The target is a DUF2922 domain-containing protein from Natronincola peptidivorans, possibly a single domain of it.

Target sequence: MNRRLRLLFKTTEGRTVALNIADPKDNLEVSEVQQAMQIILDENAVQTSYGELDEIHSAYIIETTTDTLIEAV

The binder is an antibody Fv, starting from: VH: QVQLQQSGAEVKKPGESLKISCEASGYKGDDLRIGWVRQMPGKGLEWMGIIYMEDSETRYSPPFQGQVTITADRSITTAYLEWSSLKASDTAMYYCARVRKFMGSLQLDPWGQGTLVTVSS VL: DIQMTQSPDSLAVSLGERATINCESSQTLYNSEYKSNFLAWYQQKPGQPPKLLISWASVRRSGVPDRFSGSGSGTSFTLTISSLQAEDVAVYYCQQSLELPLTFGQGTRLEIK

Computed backbone of the complex, before any changes:
């Protein structure tokens, strides 16, 4: 199972951009995610082609599984 | 970063009209939200209302409904607070603040520097 | 509308001691979609505009010293300053961030004893 934490921000140009964090811990609390996103935003740590990060939009976990129907050789 | 610059202090007489401004810079999107907060001398913060810059929709706190008018000029990214007829009780510091939406939570950041309005005979 | 009540109205605390400010709301501030309490804390130093300190009841803004902490849930919240410093002299406000119209507590004036 492949797990990613997707953090969505809005930029100063009104666009939504995503940051993906690989292998998030299993017991991740909402406040921990909020704290991380707040730090990323306040430190202006990420530059985008759509301006600076400006607002915290949402966050969610994406879990992906692969069910192989036909094996390669 | 978004910054808010307010117009300068005002000294007025009762019955006069007034329009004070809050100019935003550092934001290019069309979904900017500006709120107004009153602070009477020696008192706490009072929410007055909000304007959505995109469509000029306004929402007022009940005590201020019909007492002031919040407007905007999108071409210069500026919100206004207007009185048609000032009263001495309108003497206060007036702040604008950006209303940011953080996962649904409405938070005020940044704040303008404030506009002191003094209304006296 | 959601009414916000702070206690005490004023508080004097010695340098290095703990200061505790309480905030009560007339209805729950918990938002089930985001699993968070929608309460913000502001600091207003003399002659300055308010400054946002804490969001979602407990999450500090960057640059806010870790001696500031927020806690509580539902209708009852607390701002704690674990070791008071001289620069912490201010009026502190809670604000419900759940719905319009936004509402503030009446403020708590914090002074050095």
């Amino acid at each position: 199972m492949n797990r990613r934490l997707r953090l969505l921000f809005k930029t100063t140009e009104g666009r939504t951009v995503a940051l993906n964090i690989a292998d998030p811990k299993d017991n991740l609390e909402v406040s921990e995610v909020q704290q991380a996103m707040q730090i990323i935003l306040d430190e202006n740590a990420v530059q985008t082609s759509y301006g600076e990060l400006d607002e915290i939009h949402s966050a969610y976990i994406i879990e992906t599984t692969t069910d192989t129907l036909i094996e390669a050789v | 970063q978004v910054q808010l610059q307010q117009s300068g202090a005002e000294v007025k007489k009762p019955g006069e009209s007034l329009k004070i401004s809050c100019e935003a810079s550092g934001y290019k999107g069309d979904d900017l939200r500006i709120g107004w907060v009153r602070q009477m001398p020696g008192k706490g913060l009072e929410w007055m209302g909000i304007i959505y810059m995109e469509d000029s929709e306004t929402r007022y706190s009940p005590p201020f409904q019909g007492q002031v008018t919040i407007t905007a000029d999108r071409s210069i990214t500026t919100a206004y607070l207007e009185w048609s007829s000032l009263k001495a009780s309108d003497t206060a510091m007036y702040y604008c603040a950006r209303v940011r939406k953080f996962m649904g939570s409405l938070q005020l950041d940044p704040w303008g520097q404030g506009t002191l309005v003094t209304v006296s005979s | 509308d959601i009414q916000m009540t702070q206690s005490p109205d004023s508080l004097a605390v010695s340098l290095g001691e703990r200061a505790t400010i309480n905030c009560e709301s007339s209805q729950t501030l918990y938002n089930s979609e985001y699993k968070s309490n929608f309460l913000a804390w502001y600091q207003q130093k003399p002659g300055q505009p308010p400054k946002l300190l804490i969001s979602w009841a407990s999450v500090r803004r960057s640059g806010v010293p870790d001696r500031f902490s927020g806690s509580g849930s539902g209708t009852s919240f607390t701002l704690t300053i674990s070791s008071l410093q001289a620069e912490d002299v201010a009026v502190y406000y809670c604000q419900q961030s759940l719905e319009l119209p936004l509402t503030f507590g009446q403020g708590t004036r914090l002074e050095i004893k």

The site spans a helical face (V30 to D42), strand residues including K10, G14 and D54 to A59, and the loop residues T12, E13 and E52. Binder residues are marked heavy or light and numbered sequentially along each chain; unmarked residues belong to the target. Every structure and binding outcome here is a prediction, with nothing measured. Each mutant is compared with its parent, the best design so far.

What does heavy F102G with light V59F do? The predicted effect is negative. Heavy F102 rests against L41, E55 and I56, whereas glycine makes no lasting contact, and neighbouring heavy M103 loses its backbone hydrogen bond to I56. The bulkier light F59 trades Q34 for Q38. Either change could be responsible.

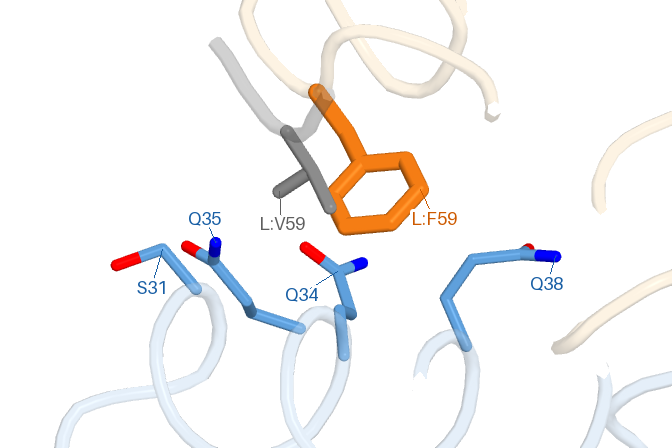
Light V59F beside S31, Q34, Q35 and Q38, with the old side chain gray, the new one orange and target residues blue. Dashes in these pictures mark polar contacts in a single prediction; the text goes by what most predictions agree on, which may be fewer bonds.

How does heavy V99R/M103T fare? It is expected to be a weaker binder. Threonine keeps the backbone bond to I56 but lacks methionine's packing on I56 and S58, probably because it is too short. Heavy R99 only grazes E55, as valine did, and heavy R33 loses its salt bridge to that residue.

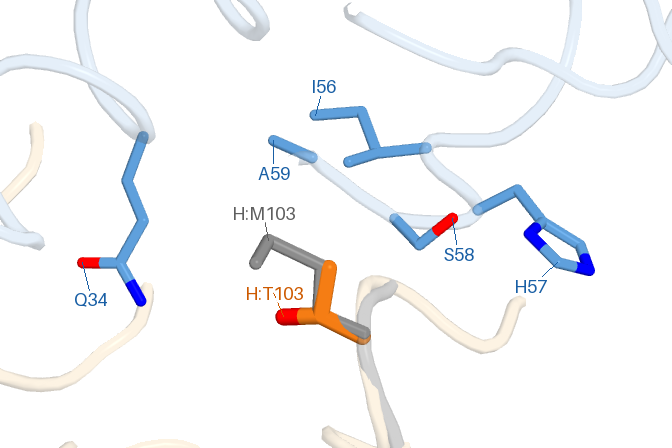
Heavy M103T with Q34 and I56 to A59.

What follows from heavy R98F with light R61Y? The modelled interface deteriorates. Heavy R98 pairs with D54 and E55, and light R61 with D42. Neutral aromatic rings cannot replace those salt bridges, although light Y61 still lies against Q38.

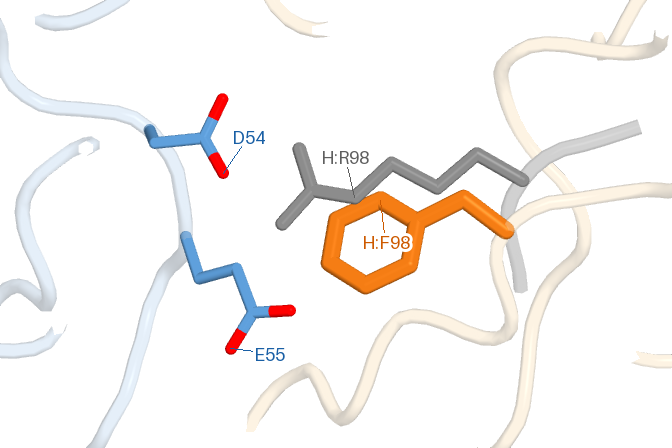
Heavy R98F near D54 and E55.

Does heavy K101T make a difference? The predicted effect is neutral. Lysine hardly reaches E55 or I56, so little is given up, and a new backbone hydrogen bond to E55 brings no evident gain.

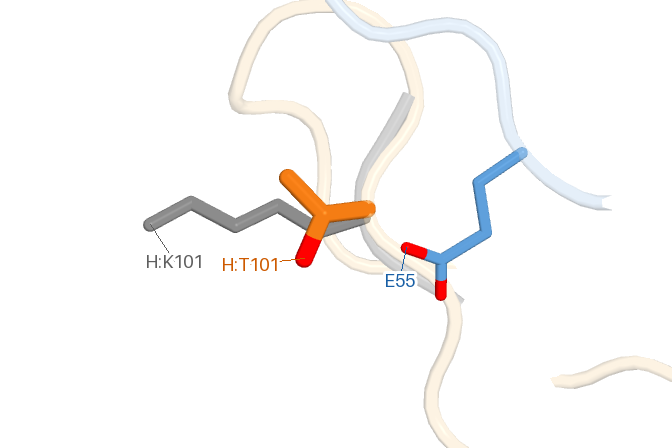
Heavy K101T next to E55.

And heavy G29Q? The mutant is about as likely to bind, by the model. Heavy K28 and G29 both hydrogen-bond to the T12 backbone in the parent. With glutamine these bonds disappear, which suggests they are dispensable.

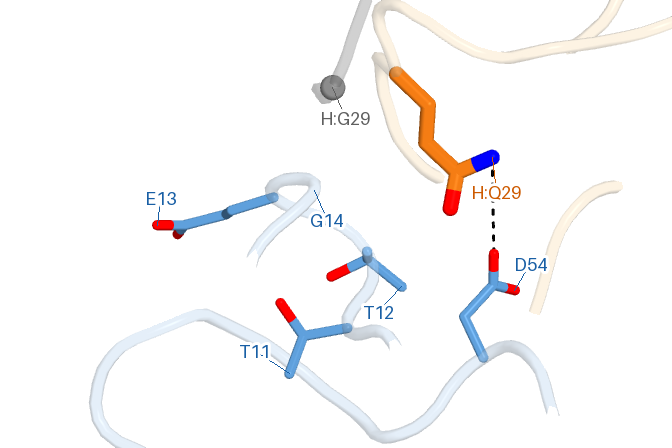
Heavy G29Q alongside T11 to G14 and D54.

What happens with heavy V99R and light R61Q? Predicted binding stays about level. Light Q61 hydrogen-bonds to Q38 in place of arginine's salt bridge to D42. Heavy R99 again adds little and heavy R33 again lets go of E55, while light W56 gains I56. Since heavy V99R is tolerated here, heavy M103T becomes the likelier cause of the earlier decline.

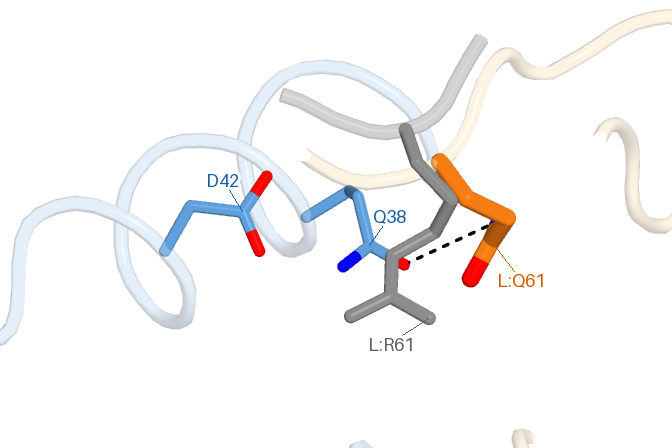
Light R61Q with Q38 and D42.

How about heavy R98G with light S36Y? The predicted effect is strongly negative, and the model cannot place the antibody reliably. Glycine removes the charge facing D54 and E55, while tyrosine puts a large ring where light S36 hydrogen-bonded to Q34. Their shares cannot be separated.

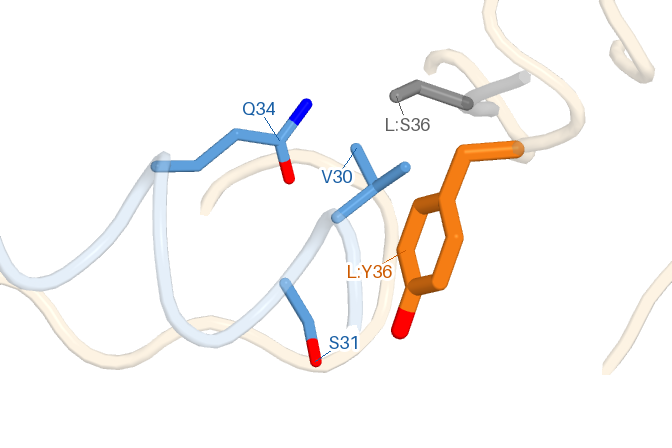
Light S36Y near V30, S31 and Q34.

What comes of heavy G29M/M103L? The modelled interface improves, and this mutant becomes the parent. Heavy M29 packs against T12, which glutamine scarcely did, though the backbone bonds there are again lost. Heavy L103 preserves methionine's contacts with I56 and S58, and heavy K101 gains a backbone bond to I56. Added packing may explain the gain, but neither change is tested alone.

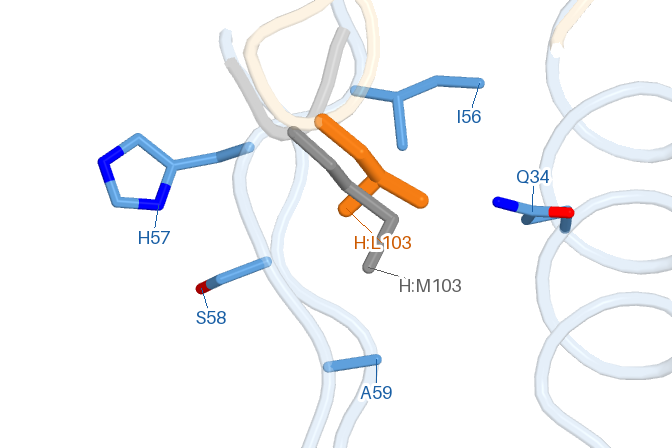
Heavy M103L with Q34 and I56 to A59.

What does heavy D31L do? It is expected to be a stronger binder, and is carried forward. Aspartate forms a salt bridge with K10 but also sits near the negative E55. Leucine makes little contact itself, so relief of that repulsion may outweigh the lost bridge. Heavy F102 also picks up Q38, and light K35 picks up V30.

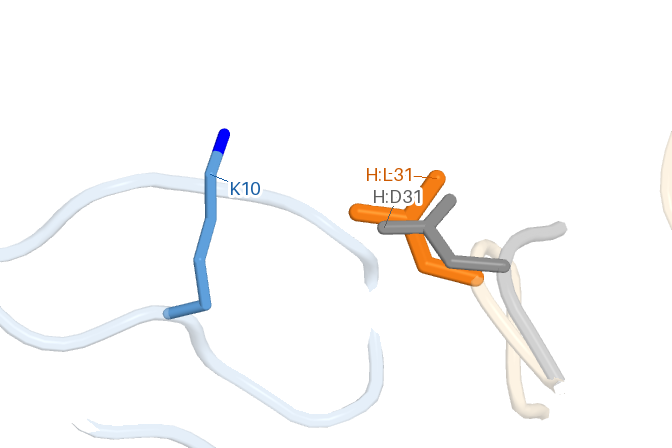
Heavy D31L beside K10.

How does light V59L compare? It is less likely to bind, by the model. Leucine adds Q38 to valine's contacts with Q34 and Q35, but heavy F102 loses Q38 and light S62 loses its backbone bond to D42. Together with the phenylalanine mutant, this suggests limited room against the helix.

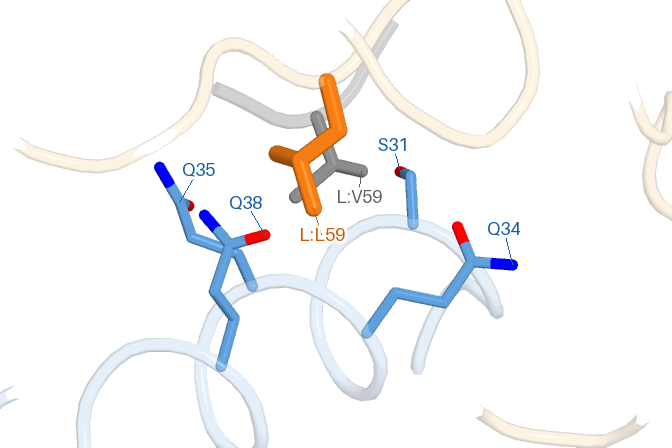
Light V59L facing S31, Q34, Q35 and Q38.

What is the result of heavy Y27E/R100P? The predicted effect is negative, and the antibody shifts on the target. Glutamate gives up tyrosine's contacts with E52 and brings a like charge close to D54 and E55. Proline forfeits arginine's salt bridge to D54 and its hydrogen bond to the D54 backbone. Both changes seem ill suited to an acidic patch.

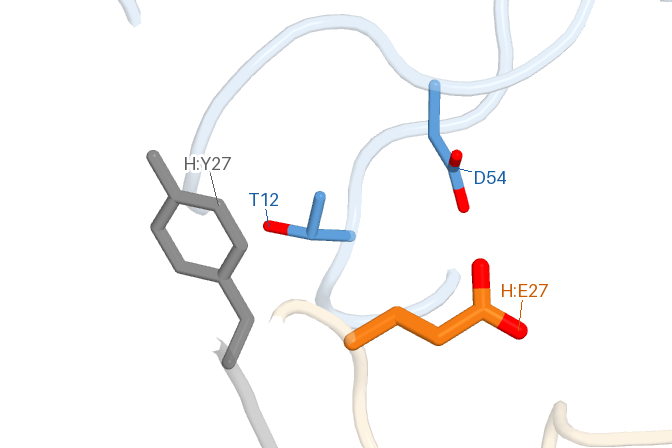
Heavy Y27E with T12 and D54, the old binder laid onto the new pose.

What about heavy L103V with light Y34W? The modelled interface deteriorates sharply. Valine retains I56 but loses S58, which light W34 now touches, and heavy K101 loses its backbone bond to I56. Like threonine, valine is short and branches near the backbone, which may suit this strand poorly. The tryptophan could contribute too, and the contacts do not fully explain so large a drop.

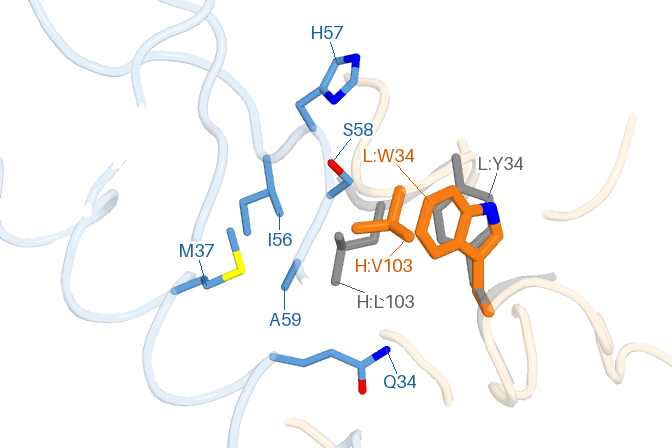
Heavy L103V and light Y34W with Q34, M37 and I56 to A59.

How does heavy R100D with light S36N turn out? It is far less likely to bind, by the model, which finds no dependable arrangement. Aspartate reverses the charge that paired with D54, so repulsion is plausible. Asparagine may also disturb the hydrogen bond from light S36 to Q34.

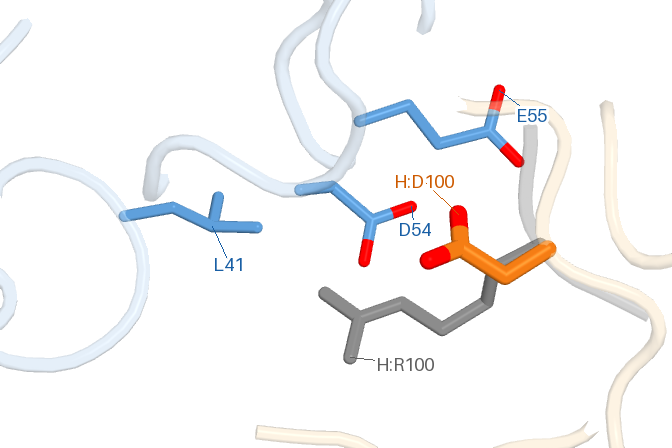
Heavy R100D laid onto the parent's pose, with L41, D54 and E55.

And heavy R98P with light S62D? A much weaker binder is expected, with no trustworthy docking. Proline removes the salt bridge to D54 and may distort the base of the heavy CDR3 loop. Light S62 hydrogen-bonds to D42, where aspartate would set acid against acid.

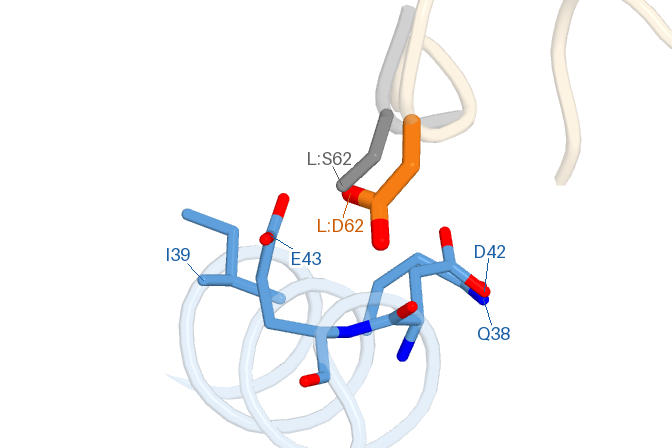
Light S62D laid onto the parent's pose, with Q38, I39, D42 and E43.

What does heavy F102Y with light S36R bring? The predicted effect is severely negative, leaving the binding mode uncertain. Tyrosine adds a hydroxyl to a ring lying among Q38, L41, E55 and I56, and arginine is much longer than the serine bonded to Q34. Crowding at either place is possible.

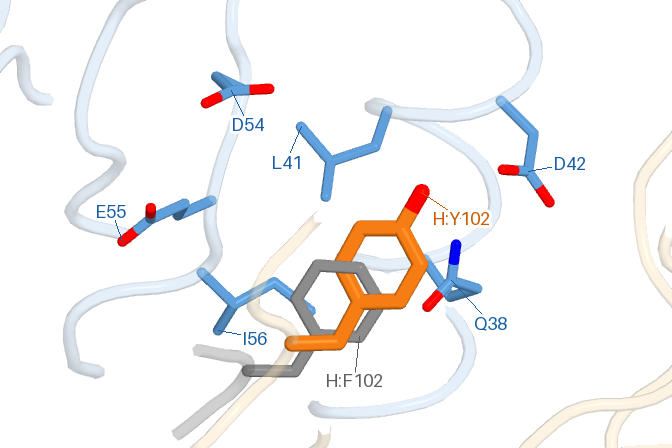
Heavy F102Y with Q38, L41, D42 and D54 to I56.

How does heavy F102D/L103M perform? It is more likely to bind, by the model, and becomes the parent. Aspartate gives up much of the ring's packing but hydrogen-bonds to the I56 backbone, an option that glycine's missing side chain could not offer. The restored heavy M103 keeps I56 and S58 and reaches Q34. Heavy R100 loses its salt bridge but still holds the D54 backbone. Credit belongs to the pair, which shows that an aromatic ring is not required at heavy 102.

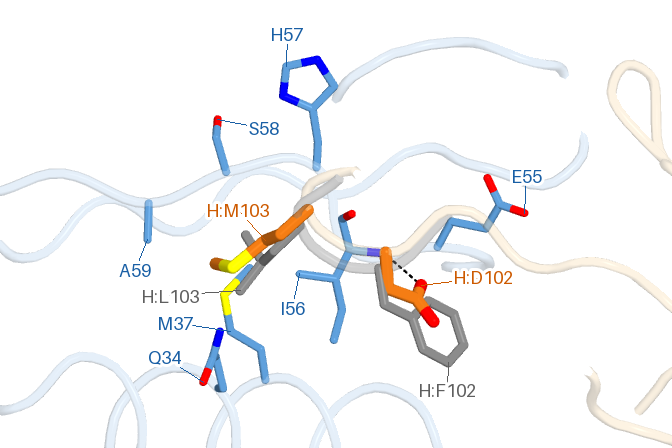
Heavy F102D/L103M with Q34, M37 and E55 to A59.

What happens with heavy R98Q? The modelled interface deteriorates. Glutamine is polar but uncharged and barely meets D54 or E55, with no other contacts changing. This single change points to the value of arginine's salt bridges.

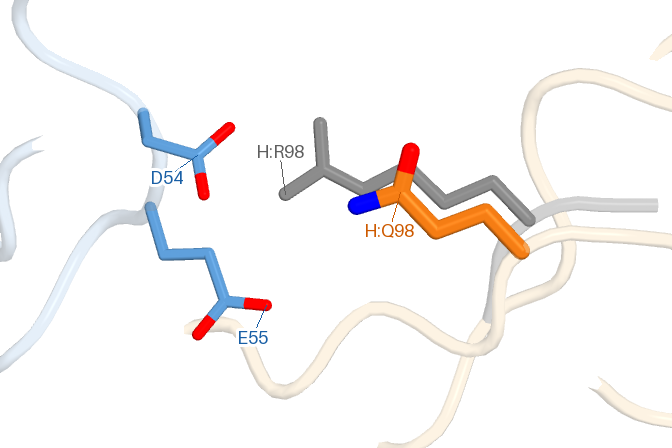
Heavy R98Q near D54 and E55.

What is the effect of heavy R33L/R100P? The mutant is expected to be a far weaker binder, and its placement is unreliable. The changes remove heavy R33's salt bridge to E55 and heavy R100's bond to the D54 backbone. Losing both arginines, perhaps with strain from proline, probably leaves the acidic patch poorly matched.

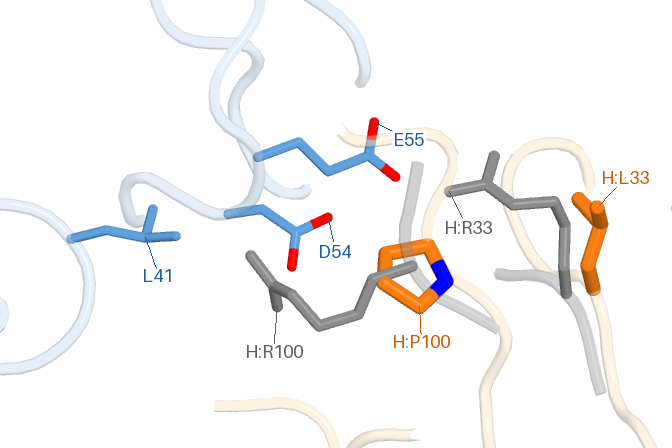
Heavy R33L/R100P with L41, D54 and E55.

The best design overall carries heavy G29M/D31L/F102D, with heavy 103 back at methionine and the light chain unchanged. It is far more likely to bind than the start, by the model, and its interface is predicted with confidence.

Final sequence: VH: QVQLQQSGAEVKKPGESLKISCEASGYKMDLLRIGWVRQMPGKGLEWMGIIYMEDSETRYSPPFQGQVTITADRSITTAYLEWSSLKASDTAMYYCARVRKDMGSLQLDPWGQGTLVTVSS VL: DIQMTQSPDSLAVSLGERATINCESSQTLYNSEYKSNFLAWYQQKPGQPPKLLISWASVRRSGVPDRFSGSGSGTSFTLTISSLQAEDVAVYYCQQSLELPLTFGQGTRLEIK

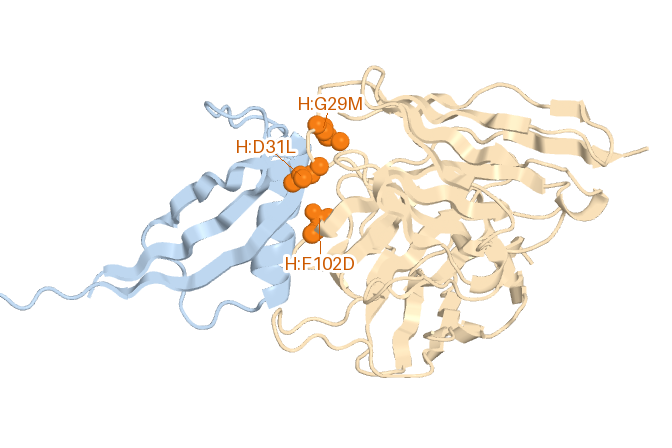
The final complex, with the target pale blue, the binder pale orange and side chains that differ from the start as orange spheres.

The predictions favor a binder that meets D54 and E55 with positive charge. Arginine at heavy 98 has the most direct support, with heavy R33 and R100 supported by combined changes. Along the I56 to S58 strand, they favor backbone hydrogen bonding, which aspartate at heavy 102 can supply, and methionine or leucine at heavy 103. Near T12 and G14, the preferred design has the nonpolar heavy M29 and L31, together with heavy Y27. Against the helix it keeps the compact light S36, V59 and S62, while light 61 appears to accept arginine or glutamine.

The predictions discourage prolines at heavy 98 and 100, short branched residues at heavy 103, and extra bulk at light 59 and possibly light 36, though most of this evidence comes from paired changes. They also disfavor acids facing D42, D54 or E55. An acid can still fit this site when, like heavy D102, it has a backbone partner to bond with.